# Editing a minibinder against a dehydratase medium subunit

The target is the dehydratase medium subunit from Desulfofundulus.

Target sequence: MSPVYARWTGERPAVVLMCPGRNVSEVLRREILLGLEEEGVPVVVQEGNGDAEELGHQAARLSPLEVGIGLDGQGKAVIHHRKLRRHQPVFTAHLNLRPEAARIVGTNAARLVKVLPFKSV

Starting binder sequence: MSREEKAIKAMFQYFEAVIKIYIPTFFEDDKDPEELEKAFEKVAKKVMEKVRKELEKSGIDGKEVEEKFEKMMKKYKKMLKEYMEEKAKQ

A model of the two together, with the target as the first chain:
């Protein structure tokens, strides 16, 4: 049986945002998504397990753009890349102390894809 | 932290991310070590030029970052040597 590629041919490659299935802030997730949207980079949300670094690393390995974001239940967000080792994320932010920084996490993940300079948090 | 200090920090986070992503790629072609080091330096300088241009747009003189740039180049040359040593064991 052939793989079902028809639904993939109409979709753009995307950054993956990975969160736990429970106890993740919807406000933070929404702000991260808005940051990516403002930069014009597609994103797909996936459910995963682990802390932000593990989530981000898994997300980067799933992403056709090789960039992933992990957001855990503690409000920690990580931007990761497929080519980096699990414990060497690109960018880490502790959003429970600064929820306004969630938008910038999305923005910088998109800018990593576009190889553009990051915005300050 | 000042706006200038935050902008400098963000620029060096970007620089470091780009360099870390490129290092594993250099080993895909089995180039000799001297050619790998030259390619690494060329990429790093090109990215640093982009960083300097962005900082200048914000009114930050590129000389303010020169010492940090030199420190990061030394760090990444060391990482490149470690990658070459690790690959040679294979």
């Amino acid at each position: 049986m052939s793989p079902v590629y028809a639904r993939w041919t109409g979709e753009r490659p995307a950054v993956v945002l990975m969160c736990p299935g429970r106890n993740v802030s919807e406000v933070l997730r929404r702000e991260i998504l808005l940051g990516l949207e403002e930069e014009g980079v597609p994103v797909v949300v996936q459910e995963g397990n682990g802390d932000a670094e593990e989530l981000g690393h898994q997300a980067a390995r799933l992403s056709p753009l090789e960039v992933g974001i992990g957001l855990d239940g503690q409000g920690k967000a990580v931007i990761h890349h497929r080519k980096l080792r699990r414990h060497q994320p690109v960018f880490t932010a502790h959003l429970n102390l600064r929820p306004e920084a969630a938008r910038i996490v999305g923005t910088n993940a998109a800018r990593l894809v576009k190889v553009l300079p990051f915005k300050s948090v | 932290m000042s706006r200038e200090e935050k902008a400098i920090k963000a620029m060096f986070q970007y620089f470091e991310a780009v360099i870390k992503i490129y290092i594993p790629t250099f080993f895909e072609d089995d180039k000799d070590p001297e050619e790998l080091e030259k390619a690494f330096e060329k990429v790093a300088k090109k990215v640093m030029e982009k960083v300097r241009k962005e900082l200048e747009k914000s009114g930050i003189d590129g000389k303010e970052v020169e010492e940090k740039f030199e420190k990061m180049m030394k760090k990444y040359k060391k990482m490149l040597k470690e990658y070459m040593e690790e690959k040679a064991k294979q």

All structures and binding outcomes described here are predictions from a computer model, and none has been measured in an experiment.

Trial 1. M11N/K20R/P24V, all in the binder's first helix, comes out ahead of the starting design in the prediction. R20 keeps the old lysine's contact with target L84 and adds hydrogen bonds to the backbone of target Q88 and P89. V24 rests against target K83, which proline only grazed, while N11 gives up methionine's packing against target P117. The new contacts may help, as may removing a proline from a helix, but no single edit can be credited. This variant becomes the current lead.

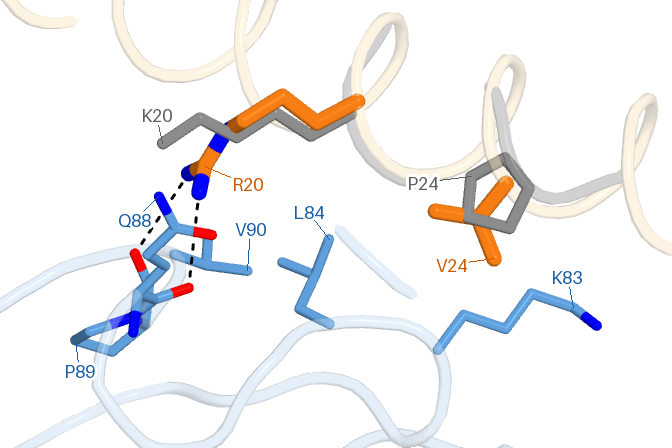
K20R and P24V near target K83, L84, Q88, P89 and V90, with old side chains gray, new ones orange and target residues blue. Each close-up shows one of several predicted models, with close polar atoms joined by dashes; some don't hold up in repeat predictions, and the text doesn't count them.

Trial 2. A17D, in the first helix, comes out far behind the current lead in the prediction. The small alanine sits against target V90, whereas the aspartate variant cannot be placed reliably on the target. A likely reason is that a charged group pressed against a nonpolar surface loses its surrounding water and gains no partner.

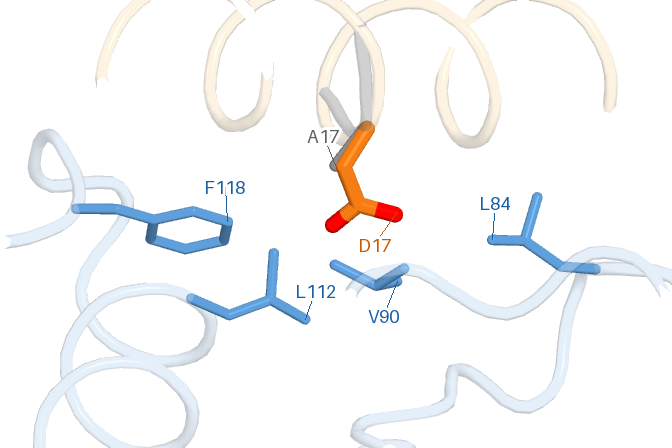
A17D laid onto the earlier design's pose, with target L84, V90, L112 and F118.

Trial 3. With Q13Y, also in the first helix, the prediction comes out about level. Glutamine contacts target F91 and F118, while tyrosine keeps only F91. Elsewhere, binder N11 gains a hydrogen bond to the target F118 backbone, and binder E54 a salt bridge with target K119. Meanwhile, binder A10 loses its packing with target S120, and binder R20 its bond to target P89. Gains and losses may cancel, and Q13 stays.

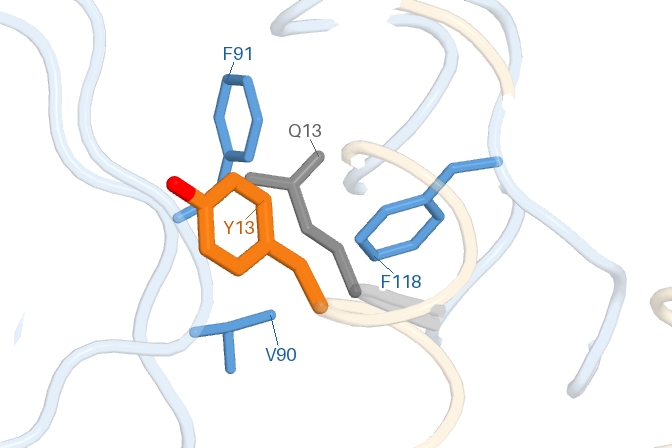
Q13Y beside target V90, F91 and F118.

Trial 4. F69L, in the binder's third helix, comes out behind in the prediction. Neither side chain touches the target consistently, so the contacts do not explain the result. The smaller leucine may support the binder's own fold less well.

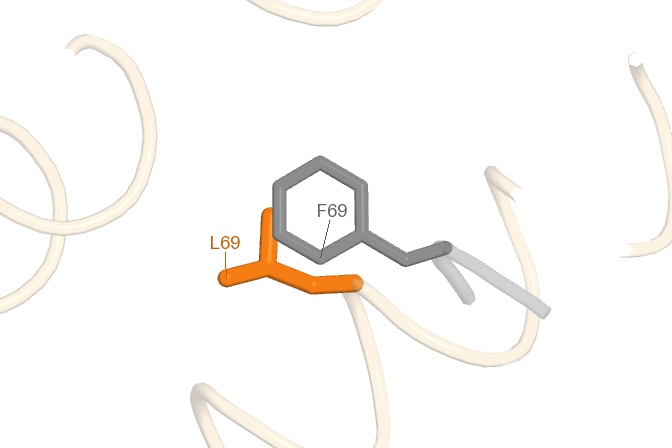
F69L, with no target residue close enough to be drawn.

Trial 5. E28K, late in the first helix, puts the design behind the current lead in the prediction. Glutamate forms a salt bridge with target K83, and the edit places a positive charge beside that lysine instead. Trading attraction for repulsion probably accounts for the setback.

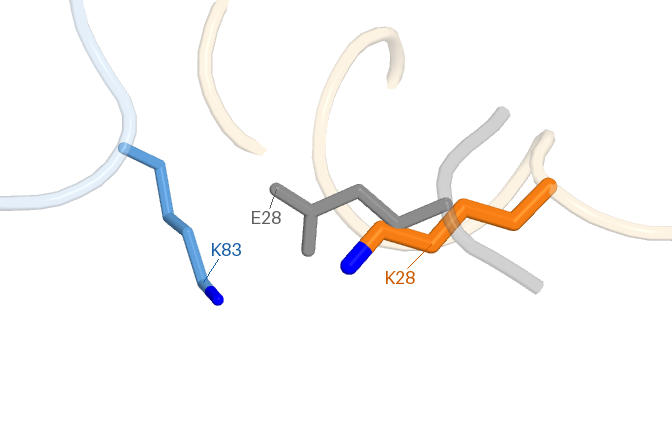
E28K next to target K83.

Trial 6. The second-helix edit K50M comes out behind in the prediction. Lysine donates a hydrogen bond to the backbone of target V115. Methionine's side chain cannot do this and lies against target L116 and P117, while binder Q13 loses its packing with target F118. The nonpolar contact seems a poor substitute for what is lost.

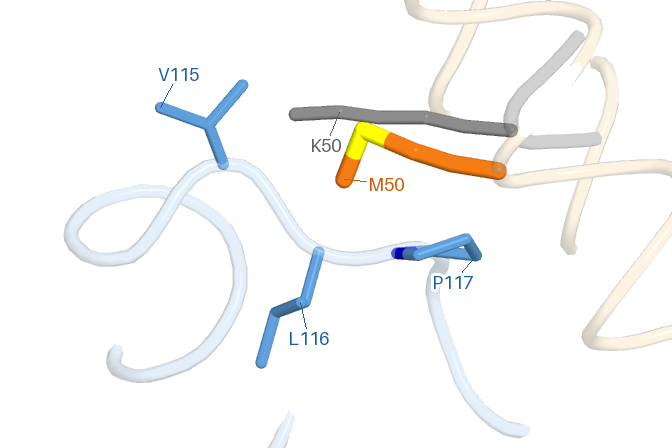
K50M with target V115, L116 and P117.

Trial 7. Y14W, in the middle of the first helix, comes out ahead in the prediction. Both rings lie along the target loop made of V115, L116, P117 and F118, but the hydrogen bond shifts from the backbone of V115 to that of L116. This largely nonpolar patch may prefer a ring without tyrosine's hydroxyl, although the trial cannot separate that effect from the shifted bond. W14 joins the edits from trial 1 in the current lead.

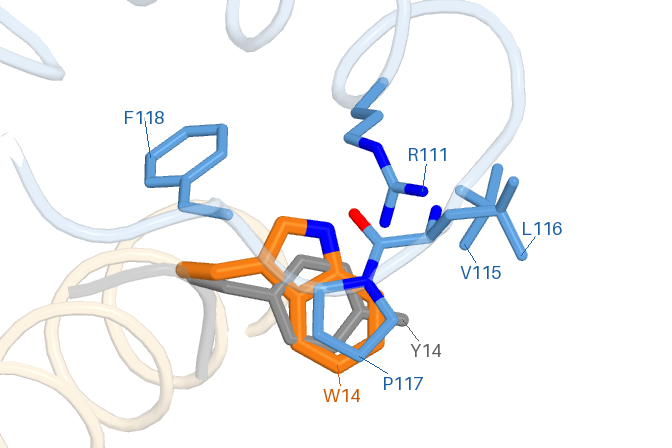
Y14W among target R111, V115, L116, P117 and F118.

Trial 8. A10R/R20L/E28K, all in the first helix, comes out far behind in the prediction, with no dependable placement on the target. In the current lead, A10 fits against target F118 and S120, R20 bonds to the backbone of target Q88 and P89, and E28 pairs with target K83. Arginine may crowd the alanine's site, and leucine cannot make side-chain hydrogen bonds. E28K was already unfavorable alone, but each edit's share here is unknown.

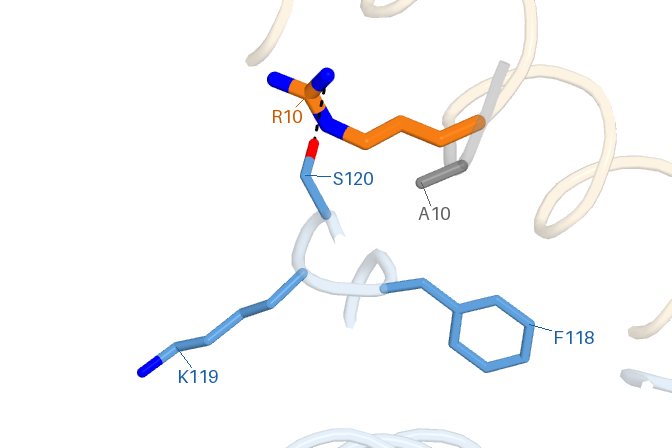
A10R with target F118, K119 and S120.

Trial 9. With A7F, early in the first helix, the design comes out far behind in the prediction. Alanine and phenylalanine both merely brush target S120, so the contacts leave this large drop unexplained. The bulky ring might disturb how the binder's helices sit together.

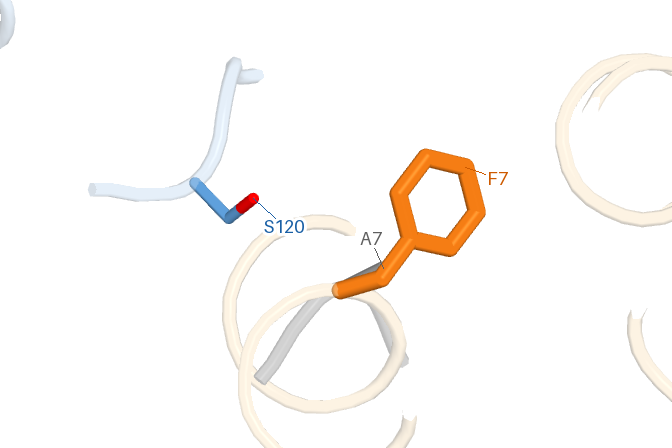
A7F near target S120.

Trial 10. The first-helix combination K6E/W14V/I21V comes out far behind the current lead, and its predicted position on the target is uncertain. K6E might be expected to relieve the repulsion from target R98. However, W14V removes the ring covering target V115 through F118, and I21V shortens a side chain that meets target H81 and L84. Lost packing plausibly outweighs any benefit from the charge, though the effects are not isolated.

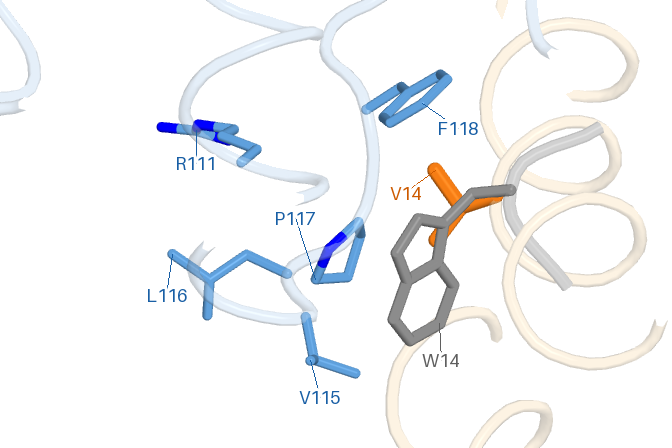
W14V with target R111, V115, L116, P117 and F118.

Trial 11. V51L, in the second helix, comes out behind in the prediction. Valine makes only glancing contact with target P117, and leucine makes no lasting contact with the target. So small a difference explains little; leucine's shape may simply fit the binder less well.

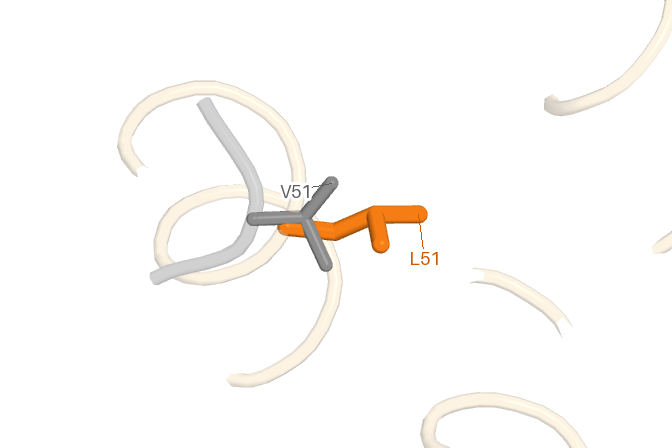
V51L, with no target residue near enough to appear.

Trial 12. K6R/I21A/E28M, along the first helix, leaves the design far behind in the prediction, without a trustworthy bound arrangement. K6R retains a positive charge at the position near target R98. I21A removes most of the side chain that reaches target H81 and L84, and E28M removes the charge that pairs with target K83. Losing these neighboring contacts together may loosen this end of the helix.

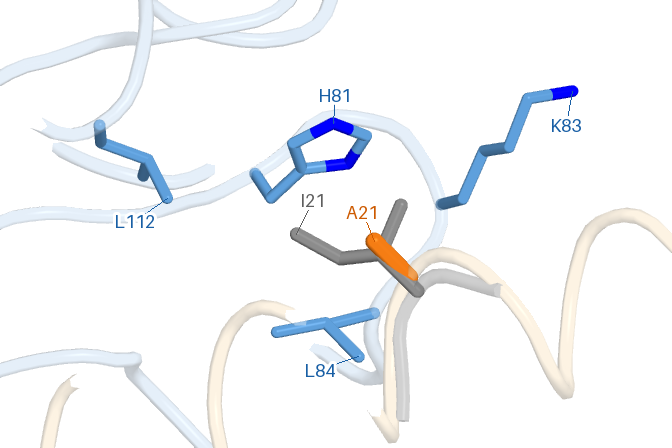
I21A with target H81, K83, L84 and L112.

Trial 13. For N11V/E28W/K50W, spanning the first two helices, the prediction comes out far behind the current lead. Binder position 11 remains marginal to the interface. W28 loses the salt bridge to target K83 and finds no stable replacement, while W50 loses the hydrogen bond to target V115 and only skims P117. Together with trials 5 and 6, this suggests that binder positions 28 and 50 depend on specific polar interactions that bulk does not replace.

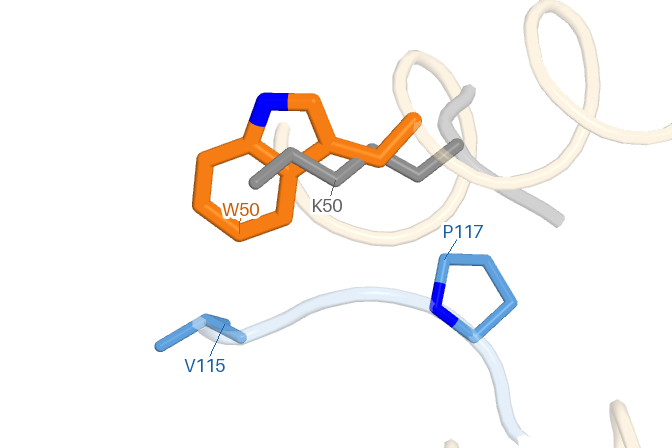
K50W near target V115 and P117.

Trial 14. W14F comes out roughly even with the current lead in the prediction. Phenylalanine covers the same target stretch, V115 through F118, without tryptophan's hydrogen bond to the L116 backbone. That bond therefore appears dispensable, and aromatic packing is probably the main job of this first-helix position. The current lead keeps W14.

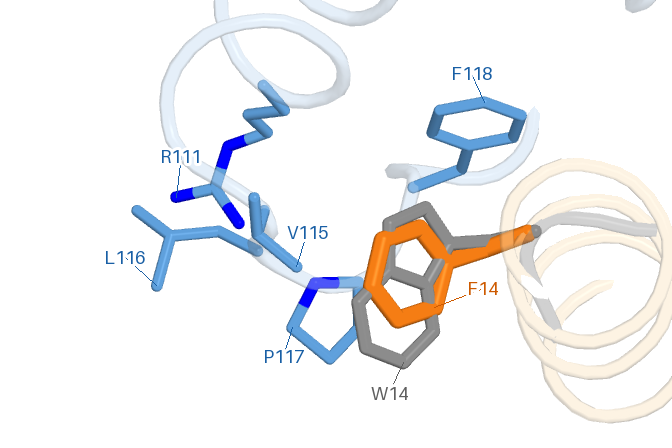
W14F among target R111, V115, L116, P117 and F118.

Trial 15. A7P, in the first helix, comes out behind in the prediction. Proline, like alanine, makes only faint contact with target S120, so the interface offers no clear cause. Proline lacks the backbone hydrogen used in helical bonding and may distort this turn.

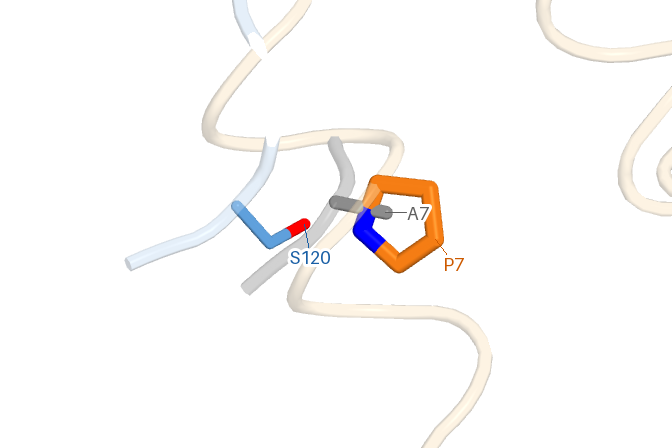
A7P beside target S120.

Trial 16. D30G, in the loop after the binder's first helix, comes out ahead in the prediction. Neither residue has a persistent contact with the target, and binder R20 loses its hydrogen bond to the target Q88 backbone, so the contacts do not account for the gain. Glycine's flexibility may let the loop turn with less strain. The edit is kept in the current lead.

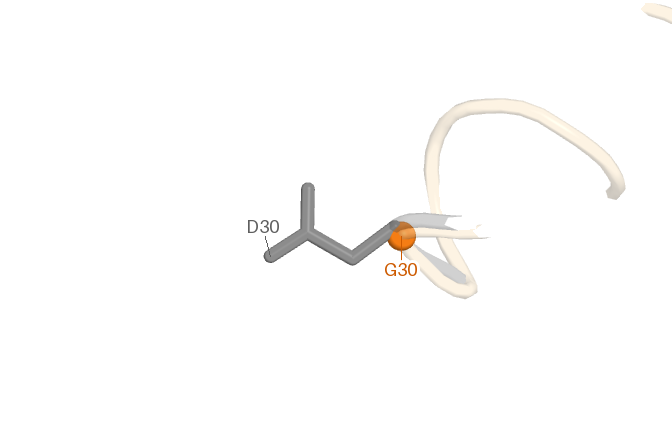
D30G, with no target residue close enough to show.

The best design overall is the one from trial 16, which carries M11N/Y14W/K20R/P24V/D30G. It comes out far ahead of the starting design in the prediction, and its interface is modelled with confidence.

Final binder sequence: MSREEKAIKANFQWFEAVIRIYIVTFFEDGKDPEELEKAFEKVAKKVMEKVRKELEKSGIDGKEVEEKFEKMMKKYKKMLKEYMEEKAKQ

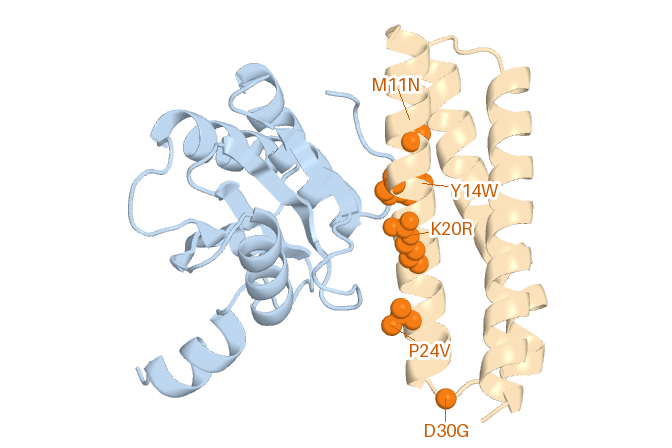
The whole final complex, with the target pale blue, the binder pale orange and the side chains that differ from the start as orange spheres.

Against this target, the predictions favor a binder whose first helix carries most of the interface, with an aromatic ring at position 14 lying along target V115 through F118. Tryptophan does better there than tyrosine, and phenylalanine does about as well as tryptophan. Binder position 17 favors small, nonpolar alanine over aspartate against target V90. A small residue at binder position 10, facing target F118 and S120, and a larger nonpolar one at 21, facing target H81 and L84, also look worth keeping, though both were changed only alongside other edits.

Around this nonpolar center, the predictions favor glutamate at binder position 28 to pair with target K83, and lysine at 50 to bond with the target V115 backbone. In the final model, binder V24 and T25 also lean on target K83, binder Q13 meets target F91, and binder E54 touches target P117 and forms a salt bridge with target R111. The hydrogen bonds first made by binder R20 are absent from that model, so they seem not to be essential.

The predictions disfavor a negative charge at binder position 17, a positive one at 28, nonpolar replacements for K50, and combinations that cut back the side chains at 14 or 21 to valine or alanine. Positions with little or no target contact matter too: the predictions favor keeping binder A7, V51 and F69, and placing glycine in the loop at position 30.